User: The target is a putative glyoxalase superfamily protein, PhnB, from Pseudomonadota: MKLAHVVVYLADVEQTLDFYQRAFALPIRMKHEIDGAVAYAELDMEGTTLGFASHWLGELNLGRQYQPVSTSGKPFGQTLVFVTDDVRASLARAIAAGAGIVAAPRTRPWGQTVACIRAIEGTLIELCSPVPGVTTHVAGMPDRFDPGLSASPEPHRPSMPTRAIRRA

The starting design is an 80-residue minibinder: SKKRRKEMKEELKEFLEYIKKKMSKGKMTPEEIKKEMKKLIKIFSKYGIKTTVPEGSYDAESLNTLLWLAELRIKYLEQN

Structure prediction before any mutation:
Amino acid sequence: MKLAHVVVYLADVEQTLDFYQRAFALPIRMKHEIDGAVAYAELDMEGTTLGFASHWLGELNLGRQYQPVSTSGKPFGQTLVFVTDDVRASLARAIAAGAGIVAAPRTRPWGQTVACIRAIEGTLIELCSPVPGVTTHVAGMPDRFDPGLSASPEPHRPSMPTRAIRRA
Amino acid sequence: SKKRRKEMKEELKEFLEYIKKKMSKGKMTPEEIKKEMKKLIKIFSKYGIKTTVPEGSYDAESLNTLLWLAELRIKYLEQN
Repeated sequence: MKLAHVVVYLADVEQTLDFYQRAFALPIRMKHEIDGAVAYAELDMEGTTLGFASHWLGELNLGRQYQPVSTSGKPFGQTLVFVTDDVRASLARAIAAGAGIVAAPRTRPWGQTVACIRAIEGTLIELCSPVPGVTTHVAGMPDRFDPGLSASPEPHRPSMPTRAIRRA
Repeated sequence: SKKRRKEMKEELKEFLEYIKKKMSKGKMTPEEIKKEMKKLIKIFSKYGIKTTVPEGSYDAESLNTLLWLAELRIKYLEQN
């Protein structure tokens, strides 16, 4: 099983799409316009699709059986977590595009920088750097946890997906 | 108009039946996927619905999304 799509149902799809383009320069996969308004759009998130749909489509698809995102009051109890090599630069672009700061950038003792913003449609987004010194399951993964010693045969099997490590 | 909305609904339903039969015969190639996506985009465009898909996004995932959008449009036209 994989997470293929995250779809956010919104009041203003075009305005939200424009924000994500200006803030993050994410590739567009599709834009679908009905009666001169963007009803649905998709962004490529490197293996996951981030979709934006109008509430009008949410009525057709789900009978609008969801709590709509709001720009007033508290955001939903969820975050989208984006990994970037330059959290401070990404934060600056997002603020210039209209995001609000929720948590200023700070660097954790293990070297990961994190910040939190609220996108213009009301979604919480965490901006995270990669966790330094933790290898991916591709190359340099510290399933060689002892750099001075050759590990026994089982350490080539990583215990955690890279995505879970990044959330730590 | 009511006539044009009925024509759109019928054309979309015909395409969905056609694509269902084509998919039941086997997996489509990337070129077939792109061709079928372009047909559906052209149907949408005939009725004033603009769908923009960049060249690198003609794939099975995007075809599935277009089929979903066609289904929702049919549902709208049946209710209105």

Where do they meet?

Advisor: The binder's short strand pairs with the target strand running from R29 to I34. Its third helix lies across the target's M30, H32 and Y40 and reaches a target helix bearing W56, L60 and N61. All structures and outcomes here are computed, not measured. Each candidate changes the binder and is compared with the template, the best design so far.

User: Will T51I/E61D/K75A let the binder engage the target more strongly?

Advisor: No, far less strongly, by prediction. Isoleucine cannot keep T51's hydrogen bond to the target's H32. The shorter aspartate loses E61's salt bridge to target R29 and hydrogen bonds to H5 and T49, while alanine hardly reaches target L60. Any of these losses could contribute, and the template stays.

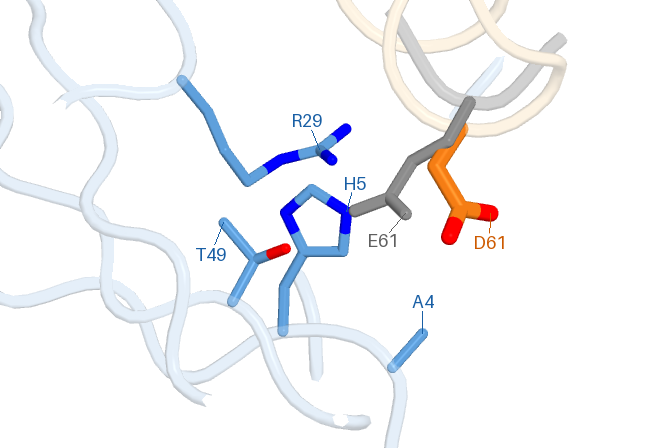
E61D near target H5, R29 and T49, with the old side chain gray, the new one orange and target residues blue. The close-ups each come from a single predicted structure, whose polar contacts are dashed; the text goes by what most predictions agree on, which may be fewer bonds.

User: What does L66M/R73K/K75H do to affinity?

Advisor: It lowers predicted affinity, so the changes are dropped. Methionine still rests on the target's M30, and lysine, like arginine, only grazes its I34 and W56. The clearest loss is K75's hydrogen bond to the backbone of target L60, a possible cause.

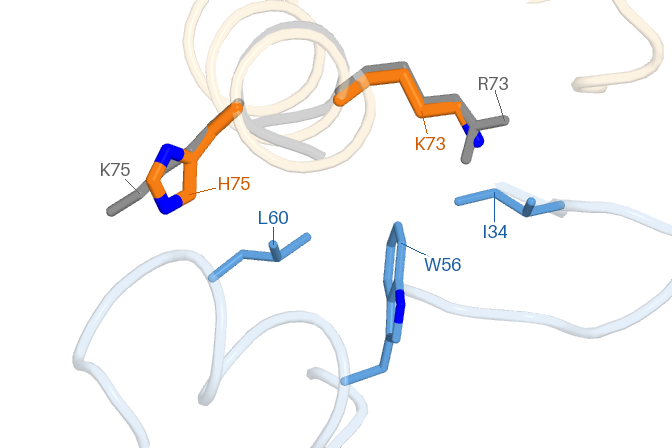
K75H and R73K with target I34, W56 and L60.

User: Is K38N/E61S deleterious to binding?

Advisor: No, it is predicted to be neutral, and the template stands. Binder position 38 has no lasting target contact. Serine gives up E61's polar bonds but also removes a negative charge near the target's E42, and the binder's L72 gains contact with target L57. These effects may cancel.

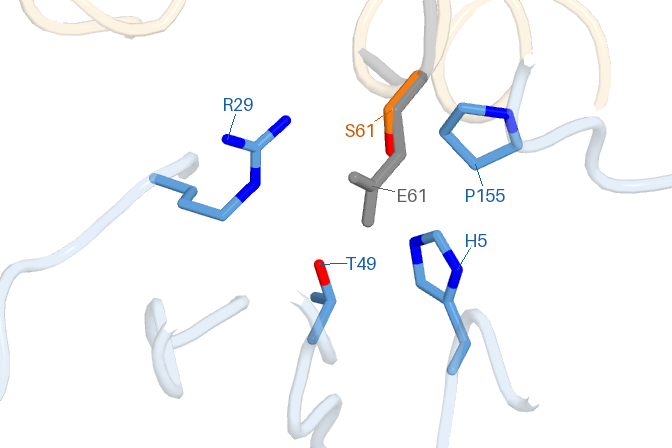
E61S near target H5, R29 and T49, with the old binder overlaid on the new pose.

User: After P54I/D59W, does binding go down?

Advisor: Yes, predicted binding goes down, and neither change is kept. Unlike proline, isoleucine has a backbone NH, and it gains a backbone hydrogen bond with the target's R29. But tryptophan forfeits D59's salt bridge to that arginine, the pose shifts, and the binder's T51 leaves target M30.

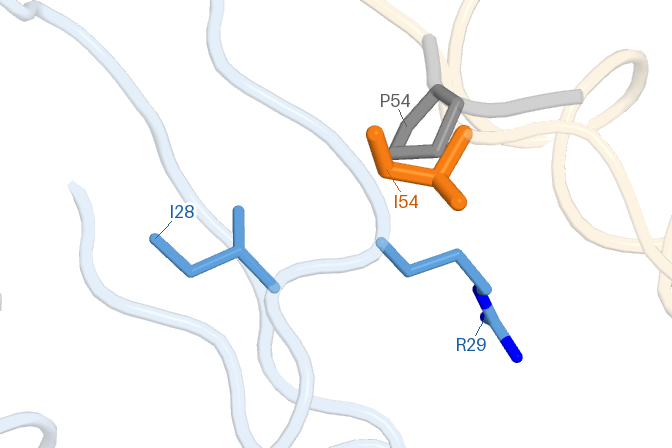
P54I beside target I28 and R29, with the old binder overlaid on the new pose.

User: Will S57A/E61S/S62G strengthen engagement?

Advisor: Yes, in the prediction, and this becomes the template. Alanine keeps the contact with target R29, glycine gives up a hydrogen bond to it, and S61 now hydrogen-bonds to target H5 and R29. The binder's L72 again picks up target L57. Since E61S was in a neutral candidate, its smaller neighbors may help it settle.

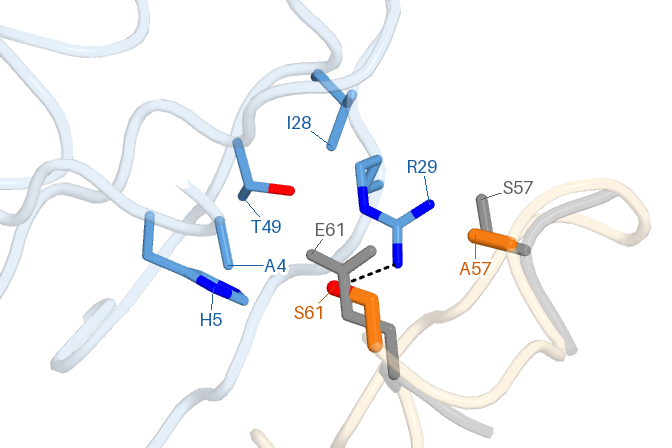
E61S and S57A with target H5, I28, R29 and T49.

User: How does K50L/G62F/T65Y/L69I affect affinity?

Advisor: Predicted affinity falls sharply, so the template stays. No reliable binding arrangement emerges, leaving the new contacts unknown. The binder's G62 and T65 lie by the target's M30, and two aromatic rings there might crowd the interface.

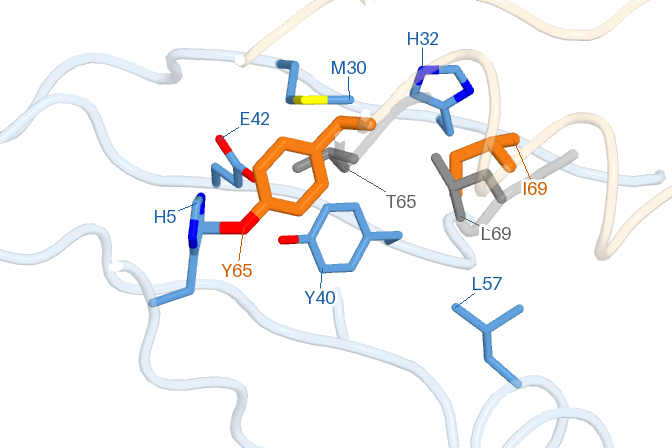
T65Y and L69I with target M30, H32, Y40 and L57.

User: Does P54A/R73H harm binding?

Advisor: No, it is predicted to help, and both changes enter the template. Alanine replaces proline and adds a backbone hydrogen bond with the target's R29, this time with the binder's D59 retained. Where arginine made only glancing contact, histidine nestles against target I34 and W56 and hydrogen-bonds to H32. The binder's L69 also reaches target L57. Either change could drive the gain.

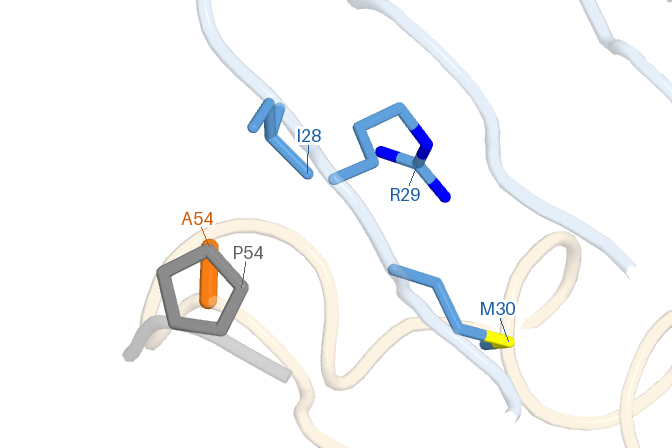
P54A beside target I28, R29 and M30.

User: Does binding drop after T52D/D59W?

Advisor: Yes, steeply in the prediction, and the pair is discarded. Aspartate keeps the backbone pairing with the target's K31 but brings negative charge near its E33. Tryptophan touches target T162 and again sacrifices the R29 salt bridge. Both D59W candidates fare worse, suggesting that the bridge matters.

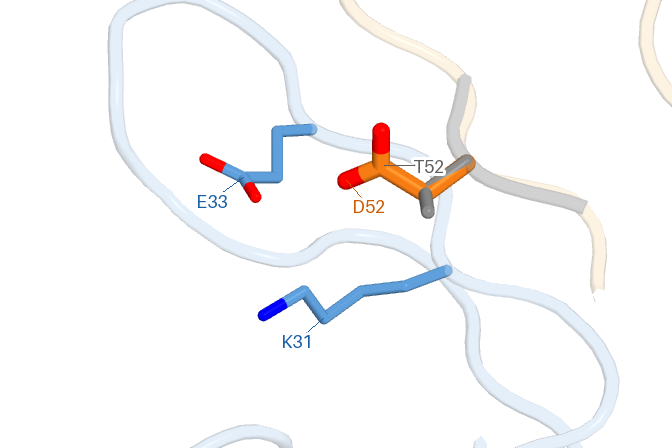
T52D near target K31 and E33, with the old binder overlaid on the new pose.

User: Will E17K/Y76F make the binder hold more strongly?

Advisor: No, predicted binding is about the same, so the template is unchanged. Position 17, in the binder's first helix, makes no persistent target contact. Phenylalanine covers the target's W56 and L60 as tyrosine does, so the hydroxyl seems dispensable.

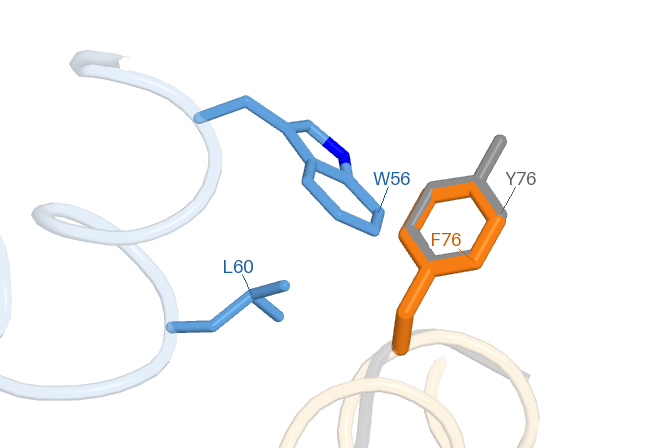
Y76F with target W56 and L60.

User: What happens to affinity with T51Q/A57E/L66V/Y76M?

Advisor: Modelled affinity is much lower, and nothing carries forward. Glutamine hydrogen-bonds to the target's K31 backbone and H32 but loses the packing on M30, which valine still touches. Glutamate forms a salt bridge with target R29, yet sits near its negative D44, and the binder's D59 loses its own bridge. Methionine misses target W56. The new polar bonds apparently cannot repay these losses.

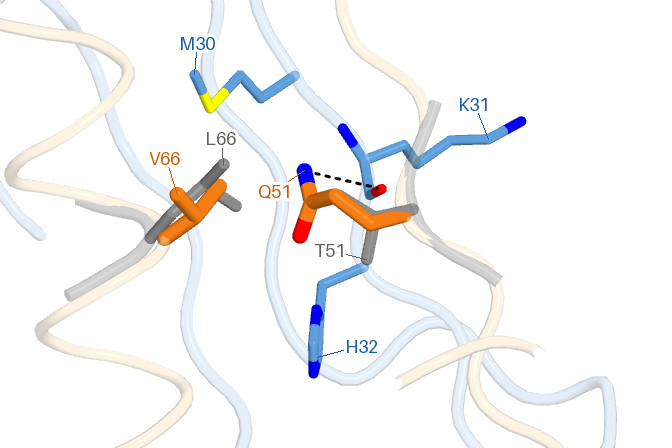
T51Q and L66V with target M30, K31 and H32.

User: Is A57V/L69T/K75P/Q79N deleterious?

Advisor: Yes, it is predicted to be severely so, and the template stays. Valine still meets the target's R29, but threonine keeps only target H32 of L69's partners, losing Y40 and L57. Neither proline nor asparagine holds onto target L60, and proline may distort the third helix. The binder's H73 also loses its hydrogen bond.

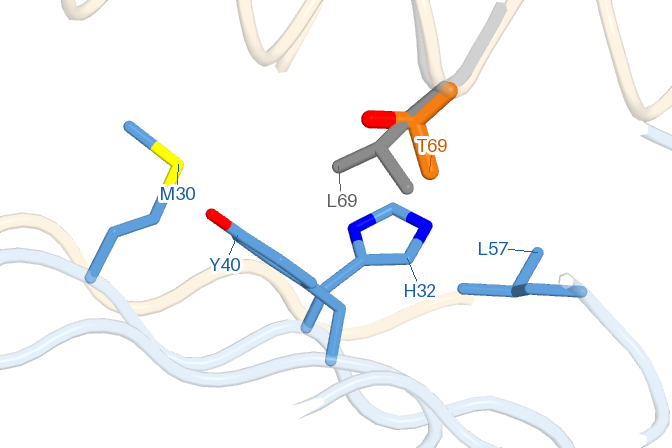
L69T with target M30, H32, Y40 and L57.

User: With G48H/A54N/L69S/L72M, does binding decline?

Advisor: Yes, the predicted decline is large, and the changes are dropped. Histidine finds no stable partner, while asparagine adds a hydrogen bond to the target's I28 backbone. Serine loses target Y40 and L57, methionine loses target N61, and the pose shifts, pulling the binder's I49 off target H32 and I34. Again, a small polar residue at 69 seems a poor substitute for leucine.

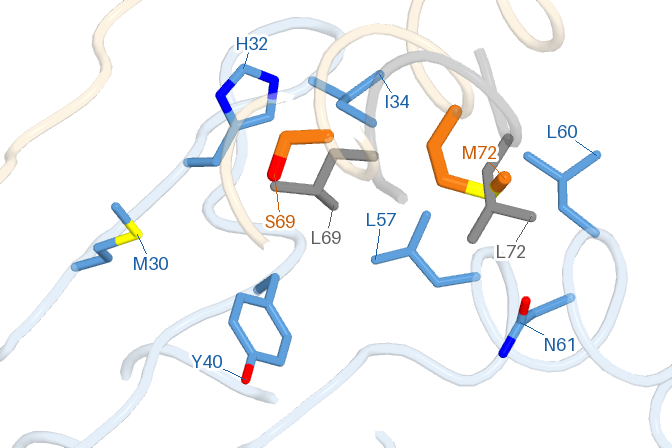
L72M and L69S with target H32, Y40, L57, L60 and N61.

User: Will K50E/L69F give stronger engagement?

Advisor: No, the prediction is weaker, so the template stands. Glutamate keeps the backbone bond to the target's E33 but loses the packing against it, perhaps because both are acidic. Phenylalanine retains target H32 and Y40 while trading L57 for M30. Shape may matter at 69 as well as hydrophobicity.

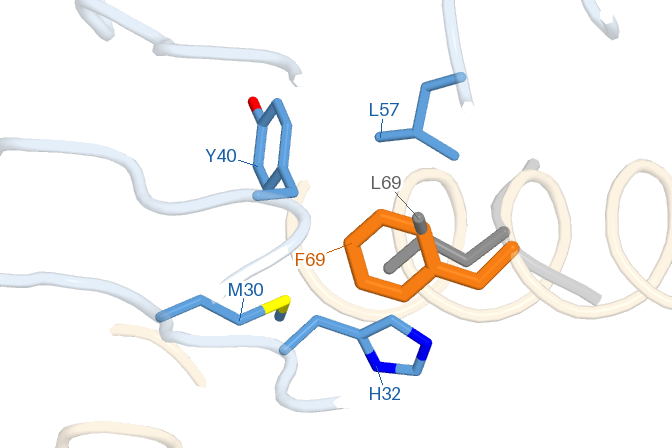
L69F with target M30, H32, Y40 and L57.

User: What does M23Q/K42A/L67I/Y76F do to affinity?

Advisor: It raises predicted affinity, making this the template. Binder positions 23, 42 and 67 have no regular target contact, and F76 keeps target W56 and L60, as in the earlier neutral candidate. The binder's S61 even loses its bond to target H5. The contacts do not explain this gain.

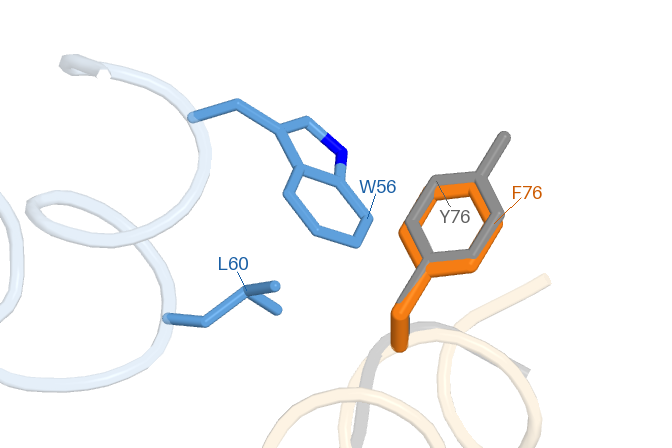
Y76F against target W56 and L60.

User: Is L66F/E71L/L72D/F76I harmful to binding?

Advisor: Yes, the predicted harm is large, and the template stays. Aspartate hydrogen-bonds to the target's N61 but places a charge against its L57 and L60, which is probably costly. Isoleucine still touches target W56 and L60, and binder position 71 stays clear. F66 contacts target M30 while the binder's T51 and V53 lose it, possibly through crowding.

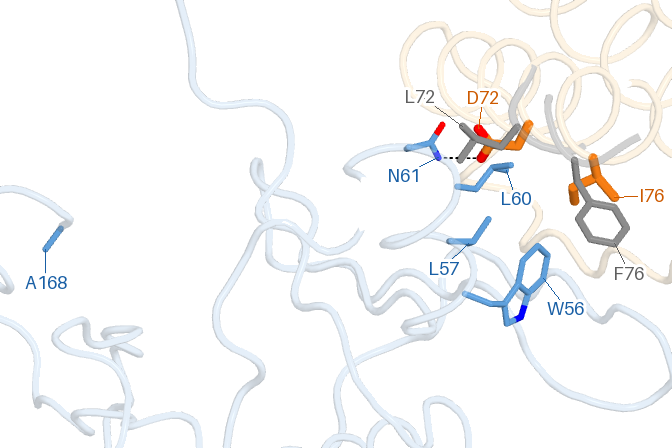
L72D and F76I with target W56, L57, L60 and N61.

User: Which design is best overall?

Advisor: The current template, predicted to bind far better than the start, with a confidently modelled interface. It carries M23Q/K42A/P54A/S57A/E61S/S62G/L67I/R73H/Y76F.

Its sequence is: SKKRRKEMKEELKEFLEYIKKKQSKGKMTPEEIKKEMKKLIAIFSKYGIKTTVAEGAYDASGLNTLIWLAELHIKFLEQN

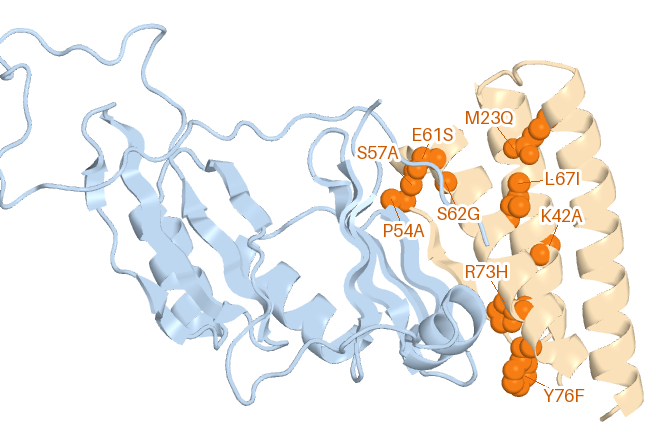
The final complex, with the target pale blue, the binder pale orange and side chains that differ from the start as orange spheres.

User: What does this target want from a binder?

Advisor: The predictions favor backbone pairing from binder positions 50, 52 and 54 to the target's E33, K31 and R29, with alanine at 54 supplying the NH that proline lacks. Around target R29, they favor aspartate at 59 and small residues at 57, 61 and 62. The binder's T51 suits both target M30 and H32, and its F44, I49, V53, T65 and L66 complete the packing on that strand.

Along the binder's third helix, they favor W68 and leucines at 69 and 72 against the target's Y40, L57, L60 and N61. Histidine at 73 links target H32, I34 and W56, lysine at 75 meets target L60, and an aromatic ring at 76 covers target W56 and L60.

They disfavor acidic residues near target E33, added bulk around target M30, tryptophan at 59, polar residues at 69 or 72, and proline within the third helix. Every change came in a group, so these preferences remain inferences.